The target is a DUF192 domain-containing protein from Sphingomonadaceae.

Target sequence: MAVLACSPQAPAQNTPAETVDPRAQTGLREVPLTIKSKNGLHRFTVEVAATPDQQETGMMFRKSVAPNRGMIFPYEPAQEVGFWMKNTLIPLDIIYIRSDGTIVRITKAEPLDLTPLPSGEPITAVLEIGGGRAAELGIKEGDIASWTR

Starting binder sequence: QKSYDEVMGAISEKAEKDTNGKKVEPLEGLKMAKKALEKNSDLLALLSKKDQKKVEKIYNMLEKLFKKTPFPFNMSAADAIDMMRAMGKKMD

A model of the two together, with the target as the first chain:
Amino acid sequence: MAVLACSPQAPAQNTPAETVDPRAQTGLREVPLTIKSKNGLHRFTVEVAATPDQQETGMMFRKSVAPNRGMIFPYEPAQEVGFWMKNTLIPLDIIYIRSDGTIVRITKAEPLDLTPLPSGEPITAVLEIGGGRAAELGIKEGDIASWTR
Amino acid sequence: QKSYDEVMGAISEKAEKDTNGKKVEPLEGLKMAKKALEKNSDLLALLSKKDQKKVEKIYNMLEKLFKKTPFPFNMSAADAIDMMRAMGKKMD
Repeated sequence: MAVLACSPQAPAQNTPAETVDPRAQTGLREVPLTIKSKNGLHRFTVEVAATPDQQETGMMFRKSVAPNRGMIFPYEPAQEVGFWMKNTLIPLDIIYIRSDGTIVRITKAEPLDLTPLPSGEPITAVLEIGGGRAAELGIKEGDIASWTR
Repeated sequence: QKSYDEVMGAISEKAEKDTNGKKVEPLEGLKMAKKALEKNSDLLALLSKKDQKKVEKIYNMLEKLFKKTPFPFNMSAADAIDMMRAMGKKMD
């Protein structure tokens, strides 16, 4: 079985791998995720941080995240969770998702800010996308996120 | 009197060295941070009384948070102190 060794996650391009920090995790499963908002449907391809180690690393050391990409952190059973921006070099929107897919909180998090970022209520998933993307797309609390676990 | 950020930064550096960066679950990490704060009470005394109360308030807030909320990461004593440092800077 061939490992996905391609460094770039963007569409086919002849770019050198100069922007990838070797500490940034790779090889995560990727799934589509959609958010249904009042202003339309927003589509993402998200990496799944399923294991404890994958969740601890998260987006640490990443130098960018493409506008239509992100990372999803699943939780079962539903529970309150907290996040931080340790070793996270890019701004992120941290989006907390209830079991029925409802977005219950969106937090814009600044690089390297260790302030704890709790969900505030039990949730089953956290979505991280580029900081400011939620506002740019008009994604708000109450919108519905759908993805395949 | 020294600034909150400077004092908490100094204690964080000492805690990292004293614990060799040992990482544990968040509530235990916070307890290790409390021990580091107690060990460095001379540095804490350099803060204004207002900032000393701020440290106590933030510790209590984090203790309550970590007892209630799992975080999907491990923390060193320095990490917990740096979290307190970040929170206190935003309270100004």

Nothing here comes from a binding experiment: every structure and outcome is a prediction.

Q: The first mutant is Phe71Leu, in a binder loop where the phenylalanine lies against the target's Gly82, Phe83 and Pro116. Is it predicted to bind less well than the baseline, the best design so far?

A: Yes, far less well. Leucine keeps only Gly82, and the backbone of the binder's Asn74 loses its hydrogen bond to the target's Glu56. The forked side chain may fit poorly here and disturb the loop. The starting design remains the baseline.

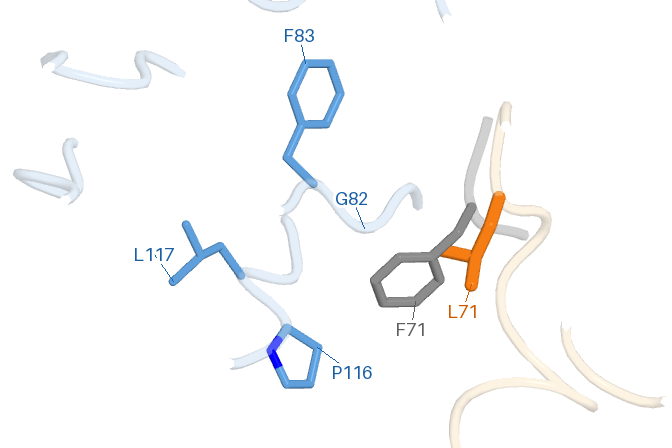
Phe71Leu beside the target's Gly82, Phe83, Pro116 and Leu117, with the old side chain gray, the new one orange and target residues blue. The close-ups each come from a single predicted structure, whose polar contacts are dashed; only those that persist from model to model count as bonds in the text.

Q: Leu65, in the binder's fourth helix, rests on the target's Pro116 and Pro118. Is Leu65Thr expected to undermine what the baseline does well?

A: Yes, severely, and it is discarded. Threonine makes no lasting contact, and the binder's loop loses contacts with the target's Phe83 and Glu56. A short, polar side chain probably cannot cover the nonpolar proline rings.

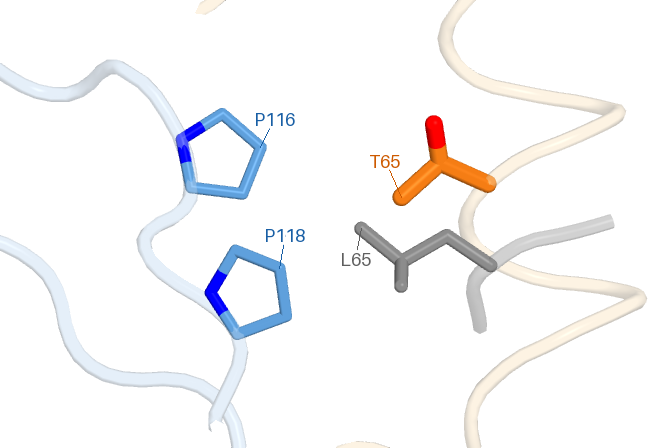
Leu65Thr with the target's Pro116 and Pro118.

Q: Leu62, in the same helix, only grazes the target's Pro116. How should Leu62Lys rank against the baseline in predicted binding?

A: Far below it, so leucine stays. The mutant cannot be placed reliably on the target, leaving no contacts to interpret. Perhaps leucine supports the binder's own hydrophobic packing, where a charge would be costly.

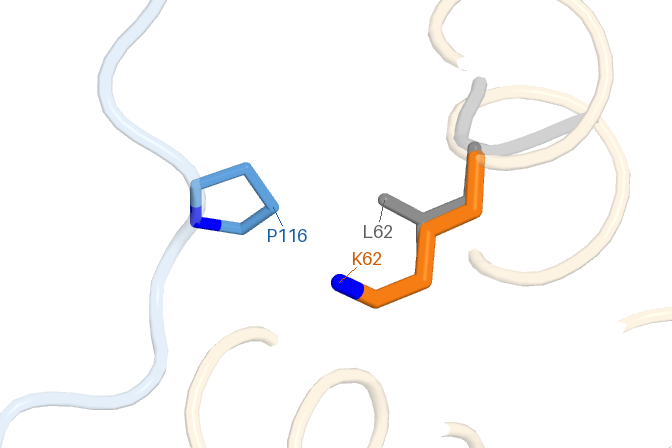
Leu62Lys with the target's Pro116.

Q: The binder's loop residue Phe73 nestles against the target's Glu56, Phe83 and Trp84. Evaluate Phe73Ile: is the predicted binder better, worse or equivalent?

A: Worse, and the change is dropped. Isoleucine has no stable hold on the target, and the binder's Leu65 and Met83 lose the target's Pro118 and Leu114, respectively. New contacts from the binder's Ala86 and Lys90 do not compensate. This aromatic patch seems to need the reach and flat face of a ring.

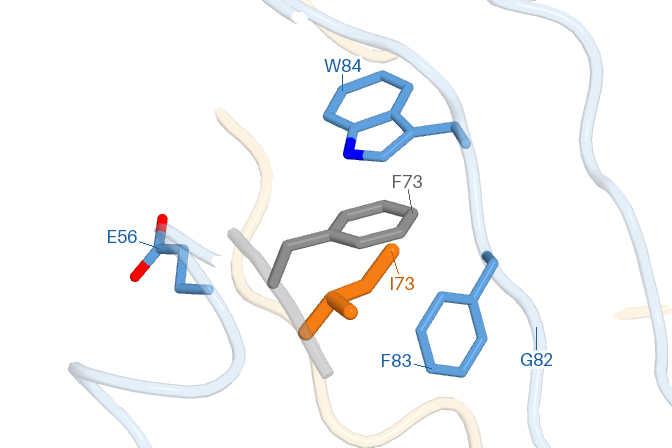
Phe73Ile with the target's Glu56, Gly82, Phe83 and Trp84.

Q: Met75, further along the binder's loop, leans on the target's Trp84. Does the modelled Met75Arg mutant hold on as well as the baseline?

A: Yes, about as well, and methionine is retained. Arginine leaves Trp84 and only brushes the target's Glu56. The binder's Phe73 trades Trp84 for Gln55, and its Phe71 trades Phe83 for Pro118, so the loop may be making up for the loss by resettling.

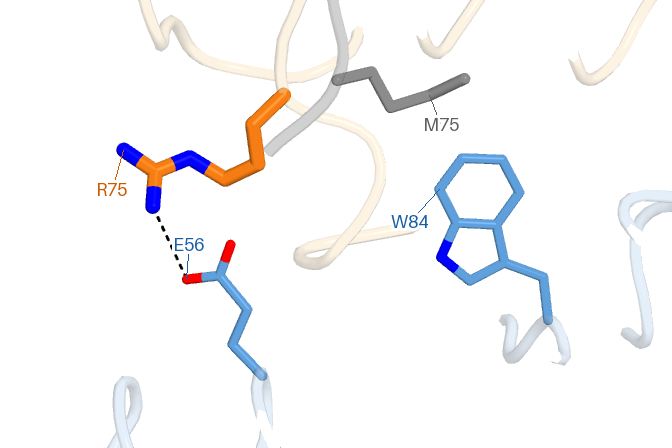
Met75Arg with the target's Glu56 and Trp84.

Q: Phe71Trp enlarges the binder ring that meets the target's Gly82, Phe83 and Pro116. Is this mutant predicted to bind less well than the baseline?

A: Yes, less well, and it is set aside. Tryptophan keeps Gly82 and Pro116 but misses Phe83, and the backbone bond from the binder's Asn74 to the target's Glu56 disappears again. The rigid double ring may be too bulky for the loop to seat properly.

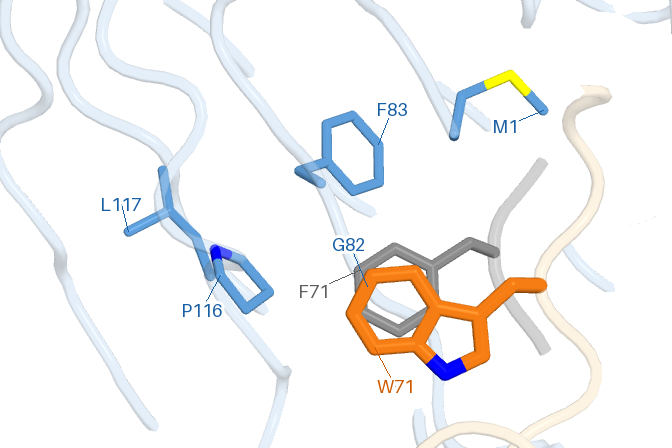
Phe71Trp with the target's Met1, Gly82, Phe83, Pro116 and Leu117.

Q: Met83, in the binder's fifth helix, touches the target's Trp84, Leu114 and Pro116. Does Met83Leu undermine the baseline's predicted hold?

A: Yes, badly, so methionine stays. No trustworthy bound arrangement emerges, which leaves the cause uncertain. Both residues are hydrophobic, so shape is the likely issue: methionine's long, flexible chain may fit where a branched one cannot.

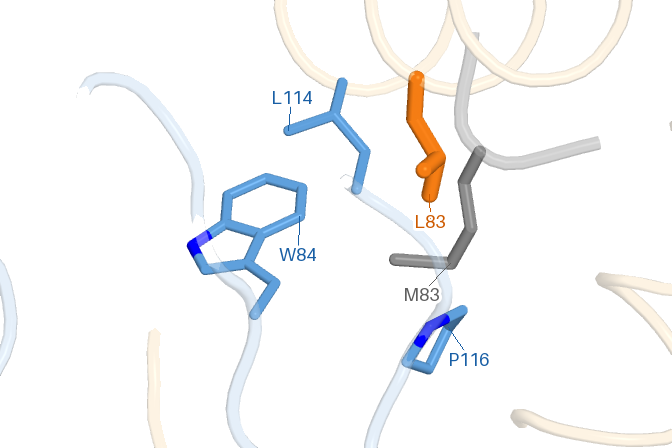
Met83Leu with the target's Trp84, Leu114 and Pro116.

Q: Asp79, also in the fifth helix, sits against the target's Trp84 and Lys86 and forms a salt bridge with the lysine. Where should Asp79Trp rank against the baseline in computed binding?

A: Far below it, and it goes no further. Tryptophan touches both residues but cannot form the salt bridge, and the binder's Asn74 loses its bond to the target's Glu56. Losing the charge partner for Lys86 probably hurts, though the added bulk could too.

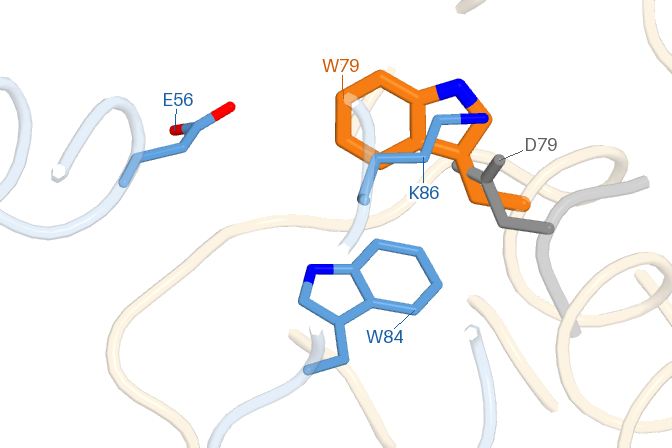
Asp79Trp with the target's Glu56, Trp84 and Lys86.

Q: The binder's loop residue Asn74 hydrogen-bonds through its backbone to Glu56, on a target helix. Evaluate Asn74Arg: is it expected to be a better, worse or equivalent binder?

A: Better, and it becomes the baseline. Arginine preserves the backbone bond and adds a salt bridge to Glu56, while the binder's Ala86 gains contact with the target's Leu114. Engaging the glutamate through the side chain as well as the backbone plausibly steadies the loop.

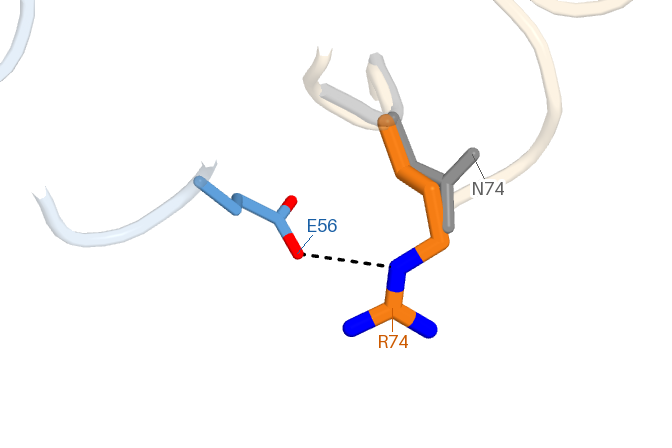
Asn74Arg with the target's Glu56.

Q: With Arg74 in place, the binder's Phe71 still contacts the target's Gly82, Phe83 and Pro116. Is Phe71Met predicted to hold on as well as the baseline?

A: Yes, and even better, so Met71 is carried forward. Methionine touches only Gly82, as leucine did, and the binder's Pro70 stops resting on the target's Glu80, so the contacts do not explain the gain. A flexible, unbranched chain may let the loop settle more easily, although leucine and tryptophan were tried without Arg74.

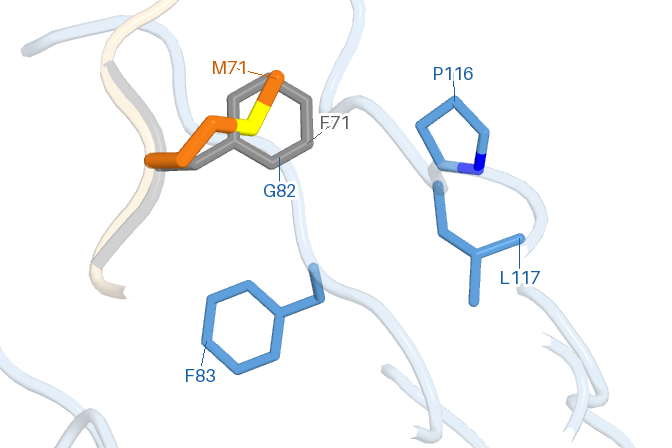
Phe71Met with the target's Gly82, Phe83, Pro116 and Leu117.

Q: Pro70, in the binder's loop, shares a backbone hydrogen bond with the target's Gly82. Is Pro70Tyr expected to bind less well than the baseline?

A: No, it binds better in the prediction, and Tyr70 joins Met71 and Arg74 in the baseline. Tyrosine reaches the target's Tyr75 and Gln79, and its backbone now pairs with Glu80 as well as Gly82. Proline has no amide hydrogen to donate, so replacing it probably permits the extra bond. The binder's fifth helix also adjusts, with Asp82 taking over from Met83 against the target's Leu114.

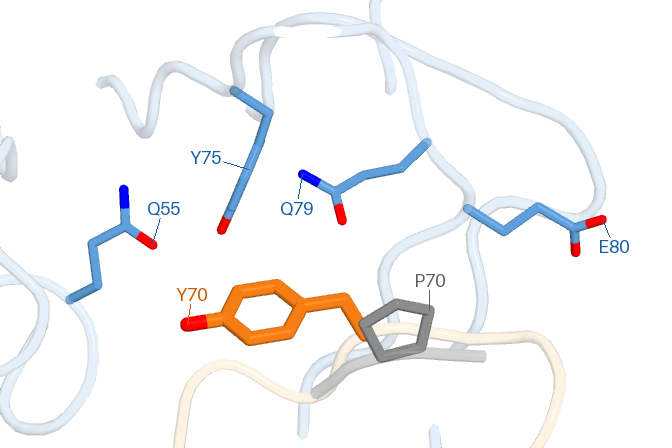
Pro70Tyr with the target's Gln55, Tyr75, Gln79 and Glu80.

Q: Lys68, at the end of the binder's fourth helix, makes only glancing contact with the target's Glu80. Does Lys68Leu undermine the baseline's modelled binding?

A: No, it keeps pace, and the baseline stands. Leucine is just as marginal a neighbour to Glu80. The lysine's positive charge apparently contributes little, despite the nearby acid.

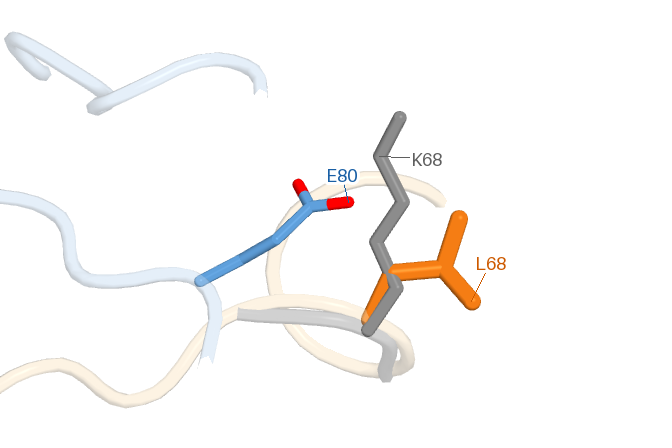
Lys68Leu with the target's Glu80.

Q: The binder's Tyr70 lies along the target's Tyr75 and Gln79, with backbone bonds to Glu80 and Gly82. How should Tyr70Lys rank against the baseline in predicted binding?

A: About level, and tyrosine is kept. Lysine preserves all these contacts, while the binder's Pro72 gains the target's Tyr75 and loses a backbone bond to Glu56. This suggests that the advantage over proline at position 70 comes from backbone pairing and side-chain reach, with no need for an aromatic ring.

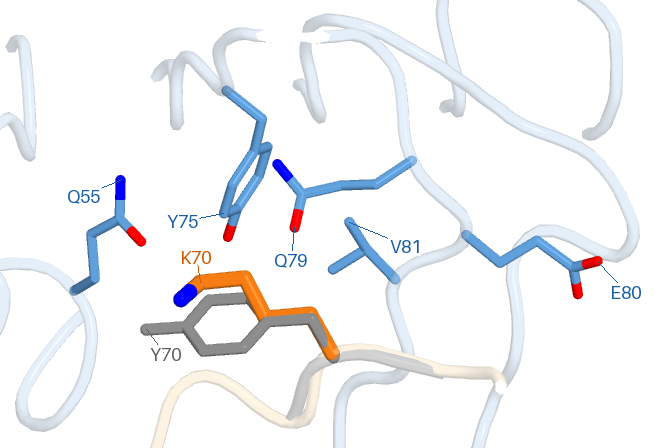
Tyr70Lys with the target's Gln55, Tyr75, Gln79, Glu80 and Val81.

Q: Lys90, late in the binder's fifth helix, forms a salt bridge with the target's Asp113 and both touches and hydrogen-bonds to Thr115. Evaluate Lys90Tyr: better, worse or equivalent in computed binding?

A: Roughly equivalent, so the baseline is unchanged. Tyrosine only skims both residues, and the binder's Met87 loses Thr115. Polar pairs at the edge of an interface compete with water, which may be why these cost so little to lose.

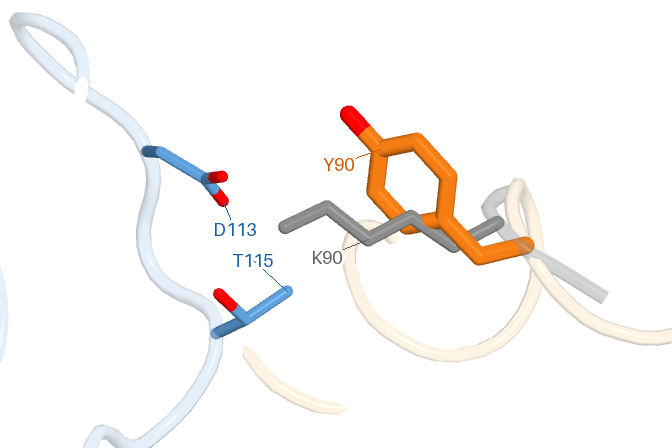
Lys90Tyr with the target's Asp113 and Thr115.

Q: Lys68Gln puts a neutral, polar side chain where the binder's lysine grazes the target's Glu80. Is this mutant expected to hold on as well as the baseline?

A: Yes, about as well, and lysine remains. Glutamine also makes little contact with Glu80. With charged, nonpolar and polar residues faring alike, position 68 seems peripheral.

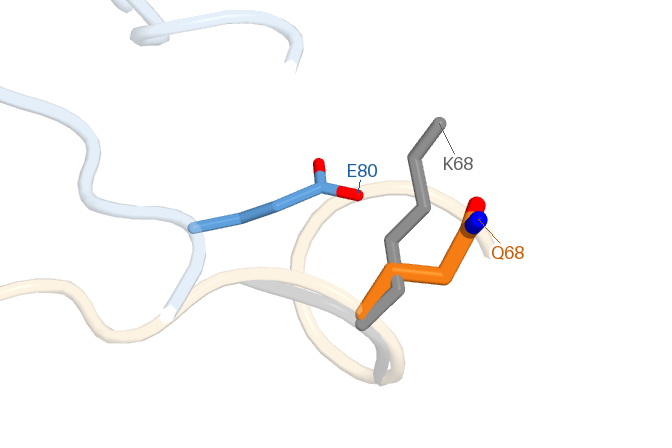
Lys68Gln with the target's Glu80.

Q: The binder's Arg74 lies against the target's Glu56, holding it by a salt bridge and a backbone hydrogen bond. Is Arg74Ser predicted to bind less well than the baseline?

A: No, about as well, though arginine is retained. Serine keeps the backbone bond and hydrogen-bonds to Glu56 through its side chain, while the binder's Pro72 loses its backbone bond to that residue. A well-placed hydroxyl can apparently stand in for the positive charge.

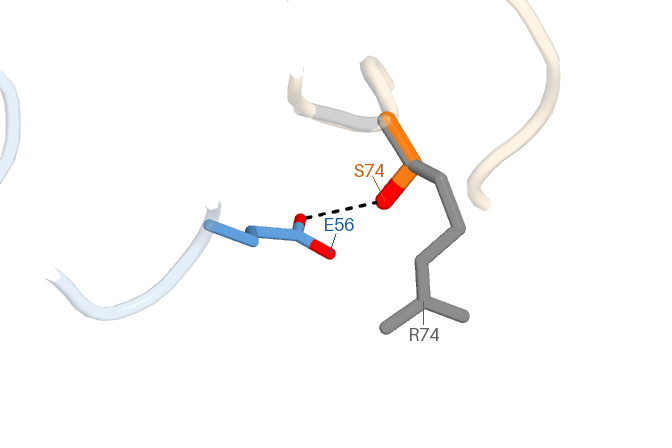
Arg74Ser with the target's Glu56.

Q: Met87, in the binder's fifth helix, covers the target's Thr115 and Pro116. Does Met87Leu undermine the baseline in the prediction?

A: No, it keeps pace, without replacing the baseline. Leucine covers the same residues, although the binder's Pro72 loses its bond to the target's Glu56 and its Ala86 loses Leu114. This site seems less particular about shape than position 83, where the same swap is very costly.

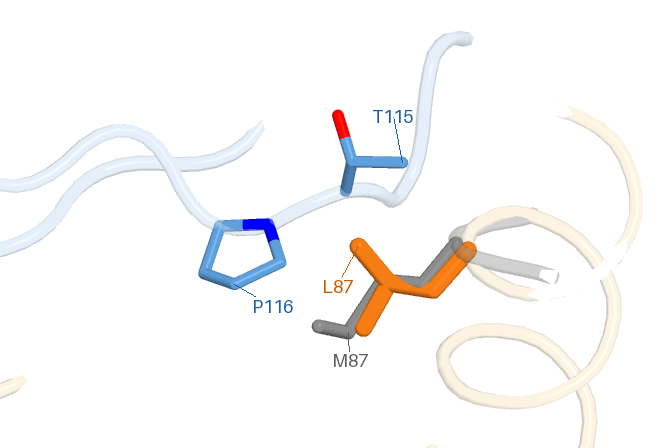
Met87Leu with the target's Thr115 and Pro116.

The best design overall is Pro70Tyr + Phe71Met + Asn74Arg. It is predicted to bind far better than the starting design, and its interface is modelled with confidence.

Final binder sequence: QKSYDEVMGAISEKAEKDTNGKKVEPLEGLKMAKKALEKNSDLLALLSKKDQKKVEKIYNMLEKLFKKTYMPFRMSAADAIDMMRAMGKKMD

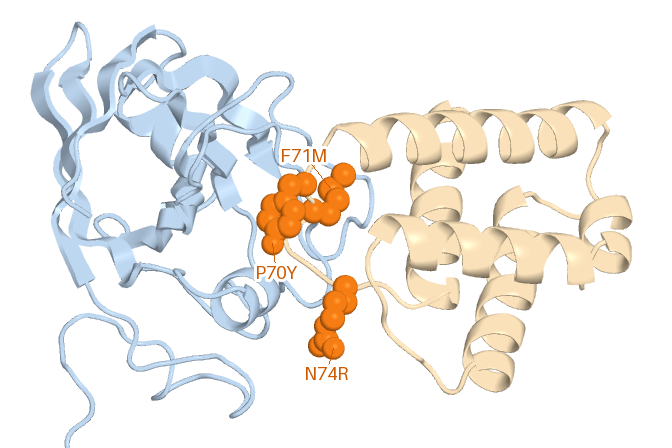
The whole final complex, with the target pale blue, the binder pale orange and the side chains that differ from the start as orange spheres.

Against this target, the predictions favor a hydrophobic centre over its Phe83, Trp84, Pro116 and Pro118. The binder supplies this with an aromatic ring at 73, a flexible methionine at 83 and leucines at 62 and 65. Either methionine or leucine serves at 87.

They also favor a binder loop that hydrogen-bonds to the target. Position 70 does best with a long side chain and a free backbone amide, such as tyrosine or lysine, pairing with the target's Glu80 and Gly82. Methionine is the best residue tried at 71, and arginine or serine at 74 engages the target's Glu56. In the fifth helix, aspartate at 79 suits the target's Lys86. Binder positions 68, 75 and 90 tolerate the changes tried.

The changes to avoid, by these predictions, are lysine at 62, threonine at 65, tryptophan at 71 or 79, and branched aliphatic replacements at 71, 73 or 83, where being hydrophobic is not enough.